The target was a bacterial rhodanese domain-containing protein.

Target sequence (residues named without a prefix): MIAKAKAAIKTVSAADVKAAIDNKEKAVILDVRDAGEYSAGHLPGAVNVSRGTLEFNIWSKVADQNAKIYVYCKTAGRSALATKTLNDLGYKNAVLMDAQFEDWIKANYPVER

Starting antibody Fv (heavy chain H: and light chain L:, each numbered sequentially): VH: EVQLQESGPSLVKPSQTLSLTCSVTGDAKKVPLVSWIRKFPGNKLEYMGYILRSGTTRYHPSLKSRISITRDTSKNQHYLQLSSVTTEDTATYYCANGRFGYWGEGTLVTVSA VL: DIVLTQSPATLSVTPGDSVSLSCRASQSVENELHWYQQKSHESPRLLIKYASQRVSGIPSRFSGSGSGTDFTLSINSVETEDFGMYFCQQLFSSPLTFGGGTKLEIK

The two are predicted to dock like this:
């Protein structure tokens, strides 16, 4: 399922997302981890919708289906499944940050609480 | 516009499999997710699970061993199967879209010897 | 599972009265709560989505408020067609759950 999902979606690197944040790109940074993980630290400006209810809750957080969305999770595999679900729901500009959250930390990129 | 309609037998014997069809007519592209919900005698509503157009499913944990949701995208039909039914499965069964703005009329299924 | 407790179980009113129906969640559901009306022999009708957003075509006398654990559906000047059952539903955590309902009936 993960390999099939990654083949069907667009991906970017953690560095690409970092550059997008630094350049103040008009995009949504979507954290699909659980609320506890989000509260402990997340990418700057990220909004949280747990992967477990994404298909029901995304509309309240991202009403514009044409929005550019960078999707991340604890692992790239979980975020690939989430990104595929968003595409299936009509969020065609949702893209995967193909990196673990730990990779963001190792790169010494900023973290928000 | 979009219309959903449930169909199938109204009487099922205990230990048999309950099988229902949800037909989507009109602008079916607006229904990328079909949910099944049932209402028991006494007005208790239970969310049973869903299927995406992609075929991905998610089921209520209490039903996971007995439930199967499938679809035929060429017919815009979605199928509910619930195995090993008991009288406690007697309910009105509804299908709905993912945003819950469109519901079928409901079909009463009675499980009785 | 998140439990939604609706109160009162029954609310008896005269047409023209303004009323409030309560839905309390056992833990925060943020704003991920819908309200439904269901009349006898009909399917549920979505009234309010995401706690406060009235669905297109729903009369303006219906409004929703609240967040977290405490939610209210308000009906200003109840009309005769408003009598029936009202349910809340949370979409914050799987499994999705519904409240037990409030029956709005004529006094």
């Amino acid at each position: 399922m993960i390999a099939k999902a990654k083949a069907a979606i667009k991906t970017v690197s953690a560095a690409d997302v970092k550059a997008a944040i630094d350049n103040k790109e008009k995009a949504v940074i979507l954290d699909v981890r659980d609320a506890g993980e989000y509260s402990a630290g997340h990418l700057p400006g990220a909004v949280n919708v747990s992967r477990g209810t994404l298909e029901f809750n995304i509309w309240s957080k991202v009403a514009d289906q044409n929005a550019k969305i960078y999707v991340y999770c604890k692992t790239a595999g979980r975020s690939a499944l989430a990104t595929k679900t968003l595409n299936d729901l009509g969020y065609k500009n949702a893209v995967l940050m193909d990196a673990q959250f730990e990779d963001w930390i190792k790169a010494n990129y900023p973290v928000e609480r | 516009e979009v219309q959903l309609q449930e169909s199938g037998p109204s009487l099922v014997k205990p230990s048999q499999t309950l099988s229902l069809t949800c037909s989507v007519t009109g602008d079916a592209k607006k229904v990328p997710l079909v949910s099944w919900i049932r209402k028991f005698p006494g007005n208790k509503l239970e969310y049973m699970g869903y299927i995406l157009r992609s075929g991905t499913t998610r089921y209520h944990p209490s039903l996971k061993s007995r439930i199967s949701i499938t679809r035929d995208t060429s017919k815009n039909q979605h199928y509910l199967q619930l195995s090993s039914v008991t009288t406690e499965d007697t309910a009105t069964y509804y299908c709905a879209n993912g945003r819950f703005g469109y519901w079928g009329e409901g079909t009463l299924v009675t499980v009785s010897a | 599972d998140i439990v939604l407790t609706q109160s009162p179980a029954t609310l008896s009113v005269t047409p023209g009265d303004s009323v409030s129906l309560s839905c309390r969640a056992s833990q925060s559901v943020e704003n991920e709560l819908h309200w439904y009306q269901q009349k006898s022999h009909e399917s549920p009708r979505l009234l309010i989505k995401y706690a406060s957003q009235r669905v297109s075509g729903i009369p303006s006398r219906f409004s929703g408020s609240g967040s977290g654990t405490d939610f209210t559906l308000s009906i200003n000047s109840v009309e005769t067609e408003d009598f029936g059952m009202y349910f809340c539903q949370q979409l914050f955590s799987s499994p999705l759950t519904f409240g037990g309902g409030t029956k709005l009936e004529i006094k």

All structures and binding effects described here were computed, not observed.

The first design carried L:S94→F in CDR-L3, which was predicted to strengthen binding. The serine had hydrogen-bonded to the backbone of target G52, whereas the phenylalanine lay against F56. Covering that hydrophobic ring apparently outweighed the lost bond, and this design became the baseline.

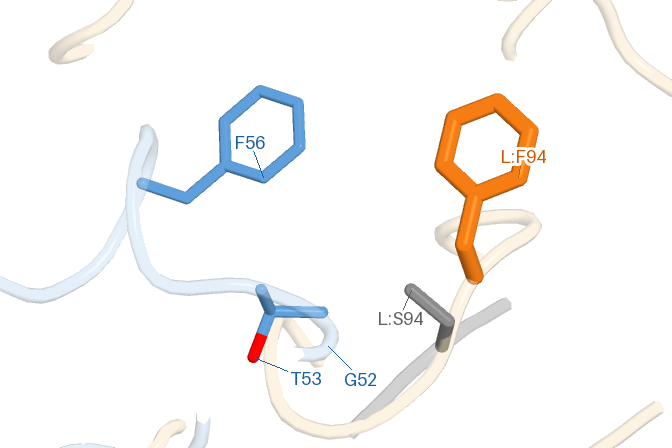
L:S94→F near target G52, T53 and F56, with the old side chain gray, the new one orange and target residues blue. Each close-up shows one of several predicted models, with close polar atoms joined by dashes; the text goes by what most predictions agree on, which may be fewer bonds.

Bearing H:L33→V/H:S54→N/H:R58→K/L:L96→T, the binder was predicted to bind far less strongly. H:K58 kept neither the arginine's salt bridge to E55 nor its hydrogen bond to the G52 backbone. The shorter H:V33 only grazed E55 and L89, and H:Y50 lost contact with F56. A retained hydrogen bond to D88 and a new salt bridge from L:E30 to K61 evidently did not compensate.

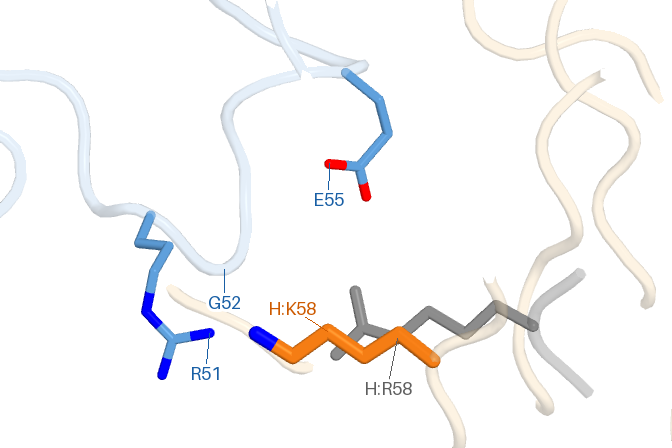
H:R58→K with target R51, G52 and E55.

With H:P32→S/H:Y50→F/H:R99→Y/L:E32→D in place, predicted binding was much weaker than for the baseline. Lacking a hydroxyl, H:F50 in CDR-H2 could not hydrogen-bond to E55, and the H:R58 salt bridge also disappeared, probably leaving that carboxylate poorly paired. H:Y99 and L:D32 scarcely reached W59 and N57, respectively.

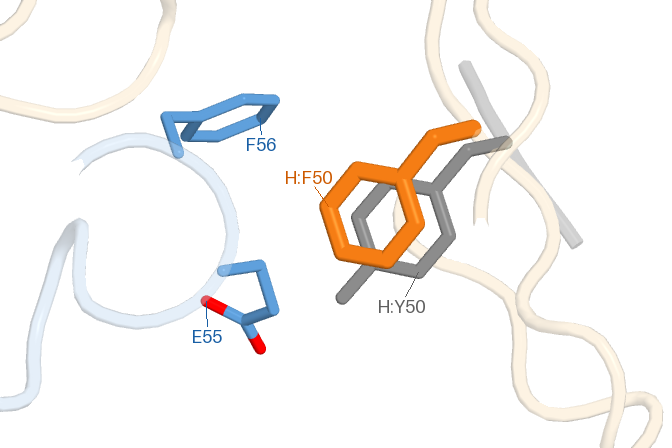
H:Y50→F with target E55 and F56.

On the next prediction, H:Y50→F/H:G98→F/L:E32→S/L:Y50→E would weaken binding greatly. H:F98 gained contact with E55, F56 and L89, while L:S32 and L:E50 hydrogen-bonded to N57 and S60, respectively. However, the L:Y50 bond to the F56 backbone was gone, and E55 again lost its polar contacts with H:Y50 and H:R58, a plausible shared cause with the preceding design.

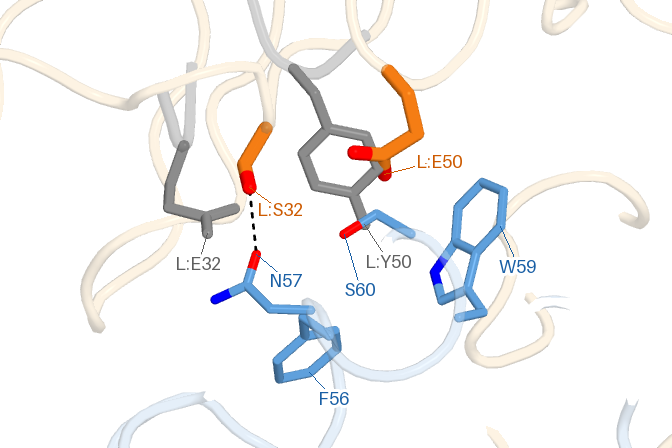
L:Y50→E and L:E32→S with target F56, N57, W59 and S60.

Bearing H:Y50→R/H:S54→A/H:R99→I/L:F92→L, the Fv was expected to bind far more weakly. It could not be placed reliably on the target, so its contacts were unknown. The mutations removed the ring that had met E55 and F56 and the hydroxyl that had bonded to D88.

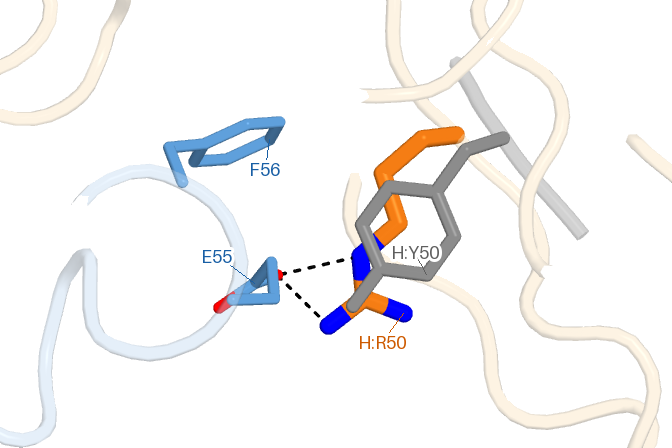
H:Y50→R with target E55 and F56.

With H:L52→R/H:R99→K/L:F92→Y/L:L96→V, modelled binding fell far below the baseline. The binding geometry was again uncertain. Shortening L:L96 may have uncovered F56, and arginine may have fitted poorly beside L89, but neither effect was isolated.

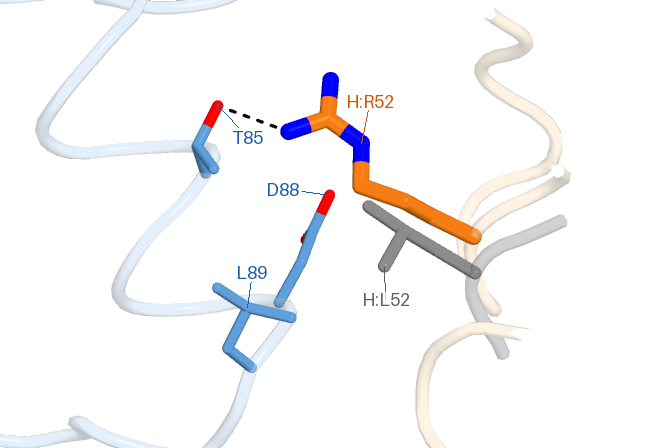
H:L52→R with target T85, D88 and L89.

The mutations H:S54→E/H:G98→L/H:F100→H/L:E30→Q were predicted to make binding much weaker. H:E54 replaced a hydrogen bond to D88 with a nearby like charge, which would be expected to repel. In CDR-H3, neither H:L98 nor H:H100 held a stable target contact, so the phenylalanine's contact with F56 was lost.

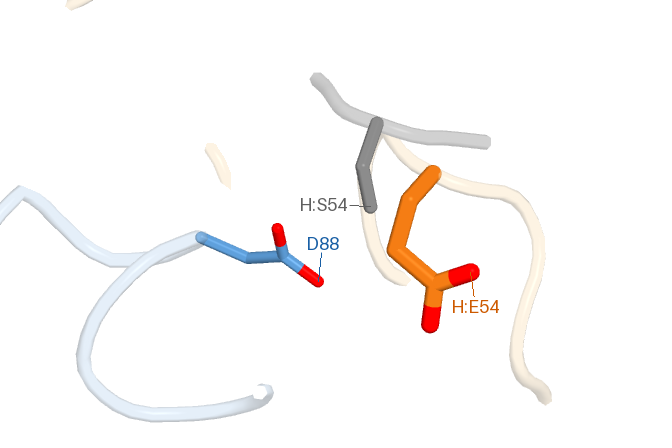
H:S54→E with target D88.

Bearing L:L91→T alone, the binder bound less strongly in the prediction. This CDR-L3 position kept its backbone hydrogen bonds to T53 and N57, still touched F56 and added a further bond to N57. The contacts therefore did not explain the decline.

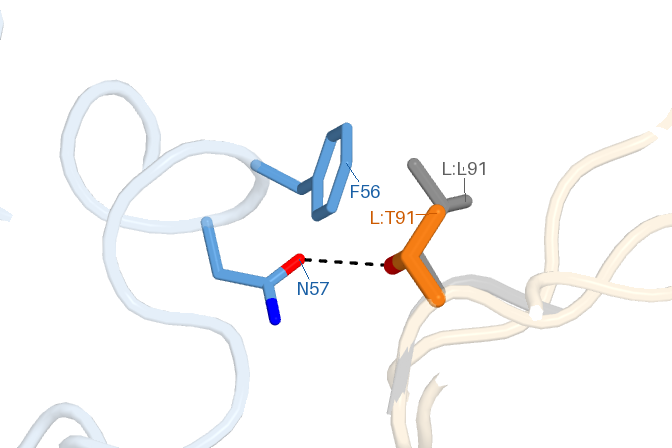
L:L91→T with target F56 and N57.

With H:Y50→D/H:S54→T/H:F100→S/L:S93→V, computed binding was far weaker than for the baseline. No dependable complex emerged. The mutations stripped aromatic rings from around F56 and put an acid where E55 had found a hydrogen-bond donor, and either change could have contributed.

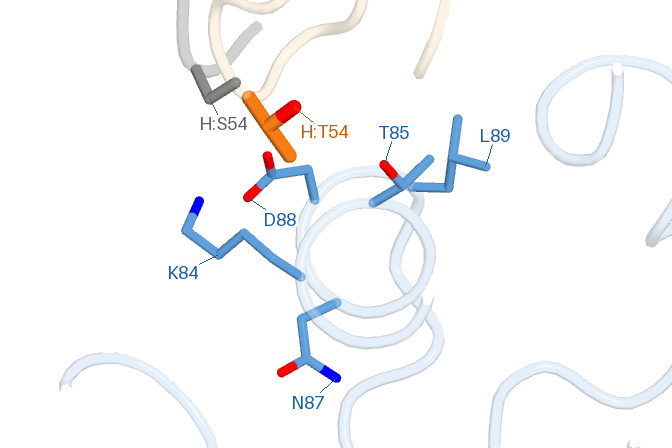
H:S54→T laid onto the baseline pose, with target K84, T85, N87, D88 and L89.

By prediction, H:Y50→Q alone would weaken binding sharply. The model no longer settled on a clear orientation. Glutamine can donate hydrogen bonds but has no ring to lay against E55 and F56. Together with the phenylalanine designs, this suggested that the site needed both the ring and the hydroxyl of tyrosine.

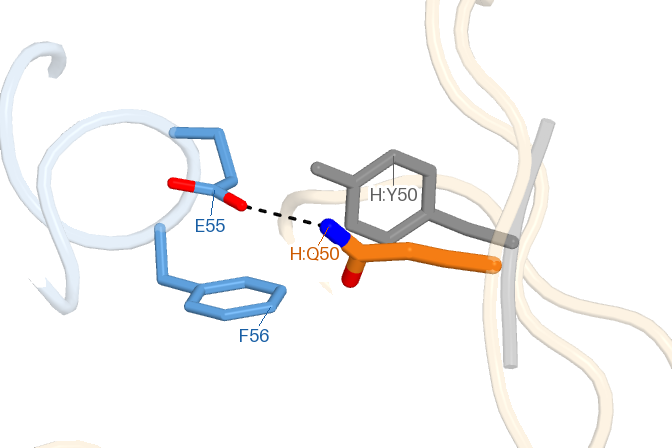
H:Y50→Q with target E55 and F56.

Bearing H:L52→T in CDR-H2, the Fv was predicted to bind less strongly. Leucine had brushed both D88 and L89, whereas the smaller, more polar threonine brushed only D88. Even light hydrophobic contact with L89 thus appeared useful.

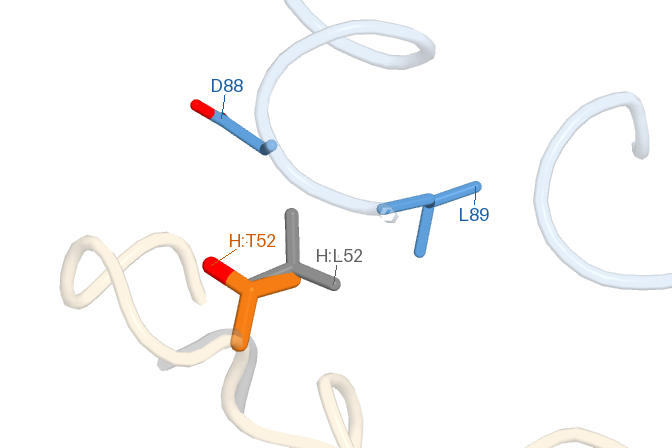
H:L52→T with target D88 and L89.

With H:F100→Y in place, expected binding was much weaker than for the baseline. The phenylalanine had rested against F56, and adding a hydroxyl left the Fv without a trustworthy placement. The position may have been too tight or too nonpolar for that group.

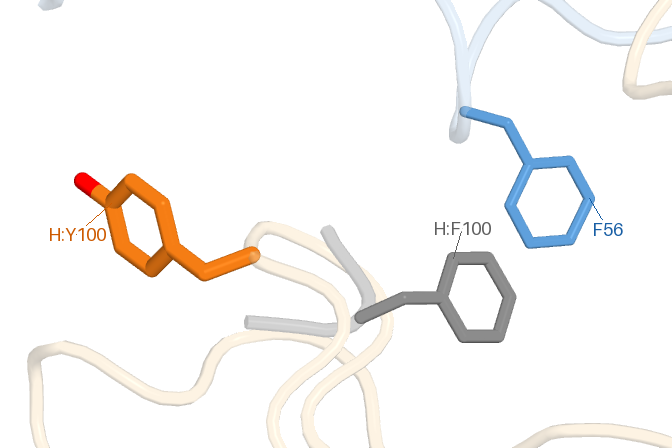
H:F100→Y laid onto the baseline pose, with target F56.

On the next prediction, H:P32→G/H:L33→V/L:E32→K/L:F92→Y would weaken binding considerably. The smaller CDR-H1 residues both drew back from L89, and H:V33 also from E55. L:K32 still met N57 and L:Y92 kept the backbone bond to T53, which pointed tentatively to the thinner heavy-chain contact as the cause.

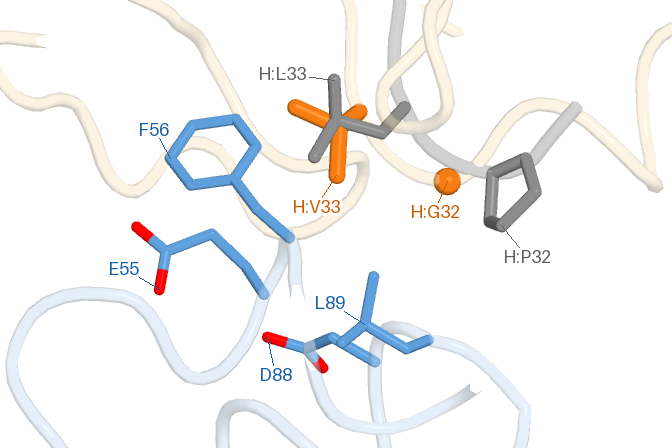
H:L33→V and H:P32→G with target E55, F56, D88 and L89.

Bearing H:Y50→R/H:S54→D/L:E30→P/L:F94→I, the binder had far lower predicted affinity. Its position on the target was unresolved. It lacked the tyrosine that had bonded to E55 and carried an acid where serine had bonded to D88, repeating features of earlier weak designs.

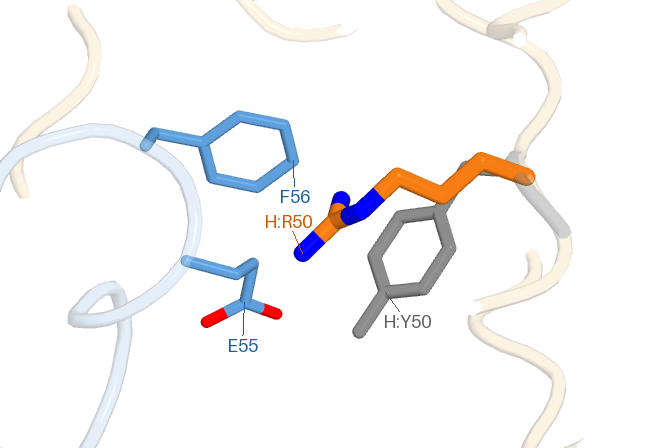
H:Y50→R laid onto the baseline pose, with target E55 and F56.

With L:S93→K, modelled binding was about the same as for the baseline. Serine and lysine each made only marginal contact with T53, suggesting that this CDR-L3 side chain contributed little. The mutation was not kept.

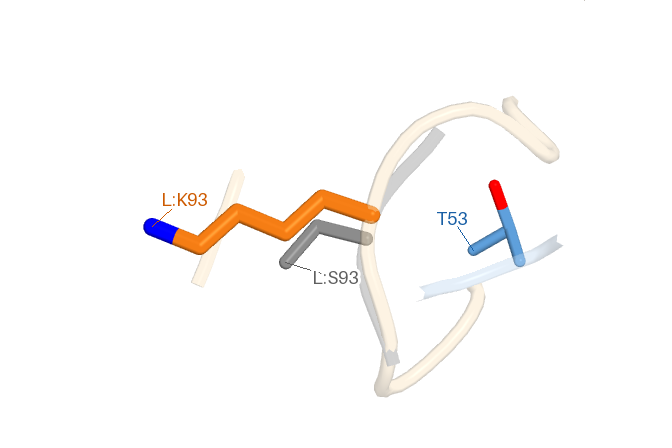
L:S93→K with target T53.

The mutations H:L52→I/H:G98→A/H:R99→Q/L:E32→Y were predicted to make binding stronger. H:I52 sat more closely against D88 and L89, while H:A98 and H:P32 joined H:Q99 at W59. L:Y32 stayed against N57 and hydrogen-bonded to the S50 backbone. H:T56 replaced H:S54 as the partner of D88, although H:P32 left L89 and L:Y50 lost its bond to the F56 backbone. Fuller hydrophobic contact may have driven the gain, but no mutation could be credited individually. All were carried into the new baseline.

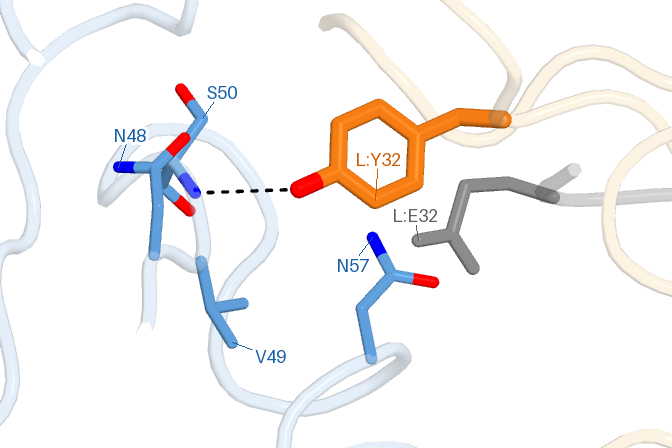
L:E32→Y with target N48, V49, S50 and N57.

Bearing H:P32→Y/L:V29→I/L:E30→L/L:L91→T, the Fv was predicted to bind more strongly than that baseline. Where proline had met W59, the larger H:Y32 spanned W59, Q65, L89 and G90. L:L30 removed a negative charge near D34 at the cost of a bond to the A35 backbone, and L:I29 made no lasting target contact. H:S54 took D88 back from H:T56, and L:Y32 lost its bond to S50. L:T91 again added a bond to N57, but it had been unfavorable alone, so the broader CDR-H1 contact and charge relief were likelier explanations. This design became the baseline.

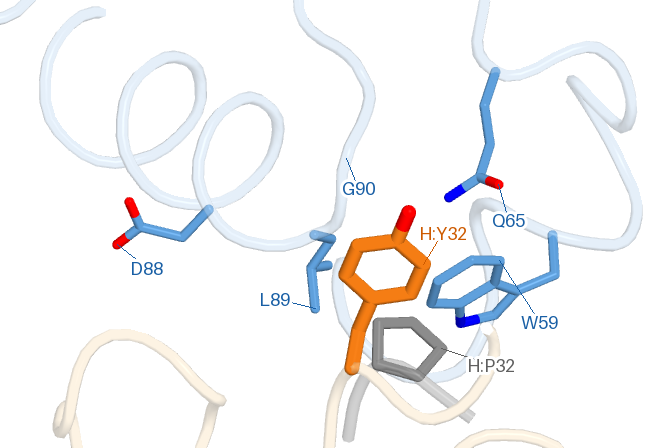
H:P32→Y with target W59, Q65, D88, L89 and G90.

With L:F94→T in place, predicted binding was about the same as for the baseline. Threonine only skimmed G52, T53 and F56, where phenylalanine had lain against F56. The ring thus seemed dispensable in this background, despite its earlier advantage over serine, and the contacts did not show why. The mutation was not adopted.

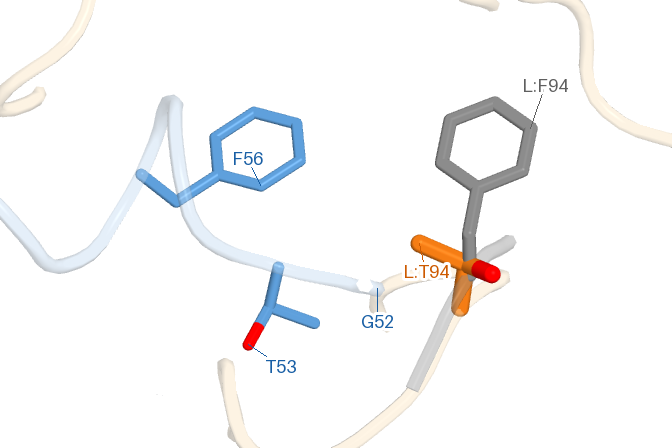
L:F94→T with target G52, T53 and F56.

The best design carried H:P32→Y/H:L52→I/H:G98→A/H:R99→Q/L:V29→I/L:E30→L/L:E32→Y/L:L91→T/L:S94→F. It had a confidently modelled interface and was predicted to bind far more strongly than the starting Fv.

Its sequence was: VH: EVQLQESGPSLVKPSQTLSLTCSVTGDAKKVYLVSWIRKFPGNKLEYMGYIIRSGTTRYHPSLKSRISITRDTSKNQHYLQLSSVTTEDTATYYCANAQFGYWGEGTLVTVSA VL: DIVLTQSPATLSVTPGDSVSLSCRASQSILNYLHWYQQKSHESPRLLIKYASQRVSGIPSRFSGSGSGTDFTLSINSVETEDFGMYFCQQTFSFPLTFGGGTKLEIK

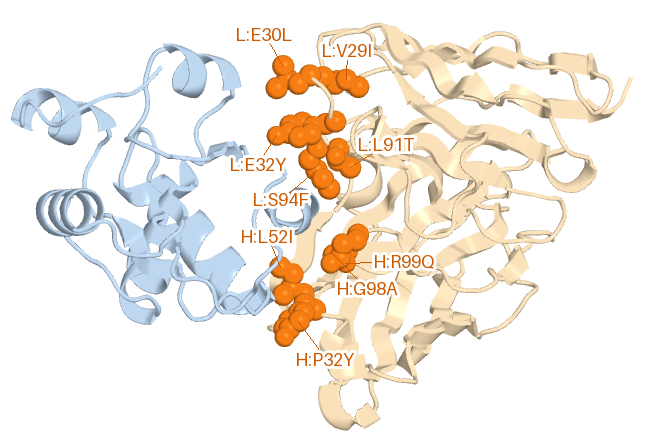
The whole final complex, with the target pale blue, the binder pale orange and side chains that differ from the start as orange spheres.

Overall, the predictions favored a binder centered on the helical target residues E55 and F56. E55 was best served by tyrosine at H:50 and arginine at H:58, which supplied a hydrogen bond and a salt bridge. F56 was enclosed by the aromatic or aliphatic side chains of H:Y47, H:Y50, H:F100, L:F94 and L:L96, with phenylalanine strongly preferred at H:100 and more latitude at L:94.

Around this center, the favored designs covered W59 and L89 with tyrosine at H:32, leucine at H:33, isoleucine at H:52 and a small alanine at H:98. They offered D88 a neutral hydrogen-bond donor at H:54, set L:Y32 and L:Y50 against N57, and kept the CDR-L3 backbone bonds to T53 and N57. The predictions argued against replacing H:Y50 or H:F100 and against a small polar residue at H:52. On evidence from combined mutations only, they also disfavored shortening H:L33, replacing H:R58 and placing an acid opposite D88.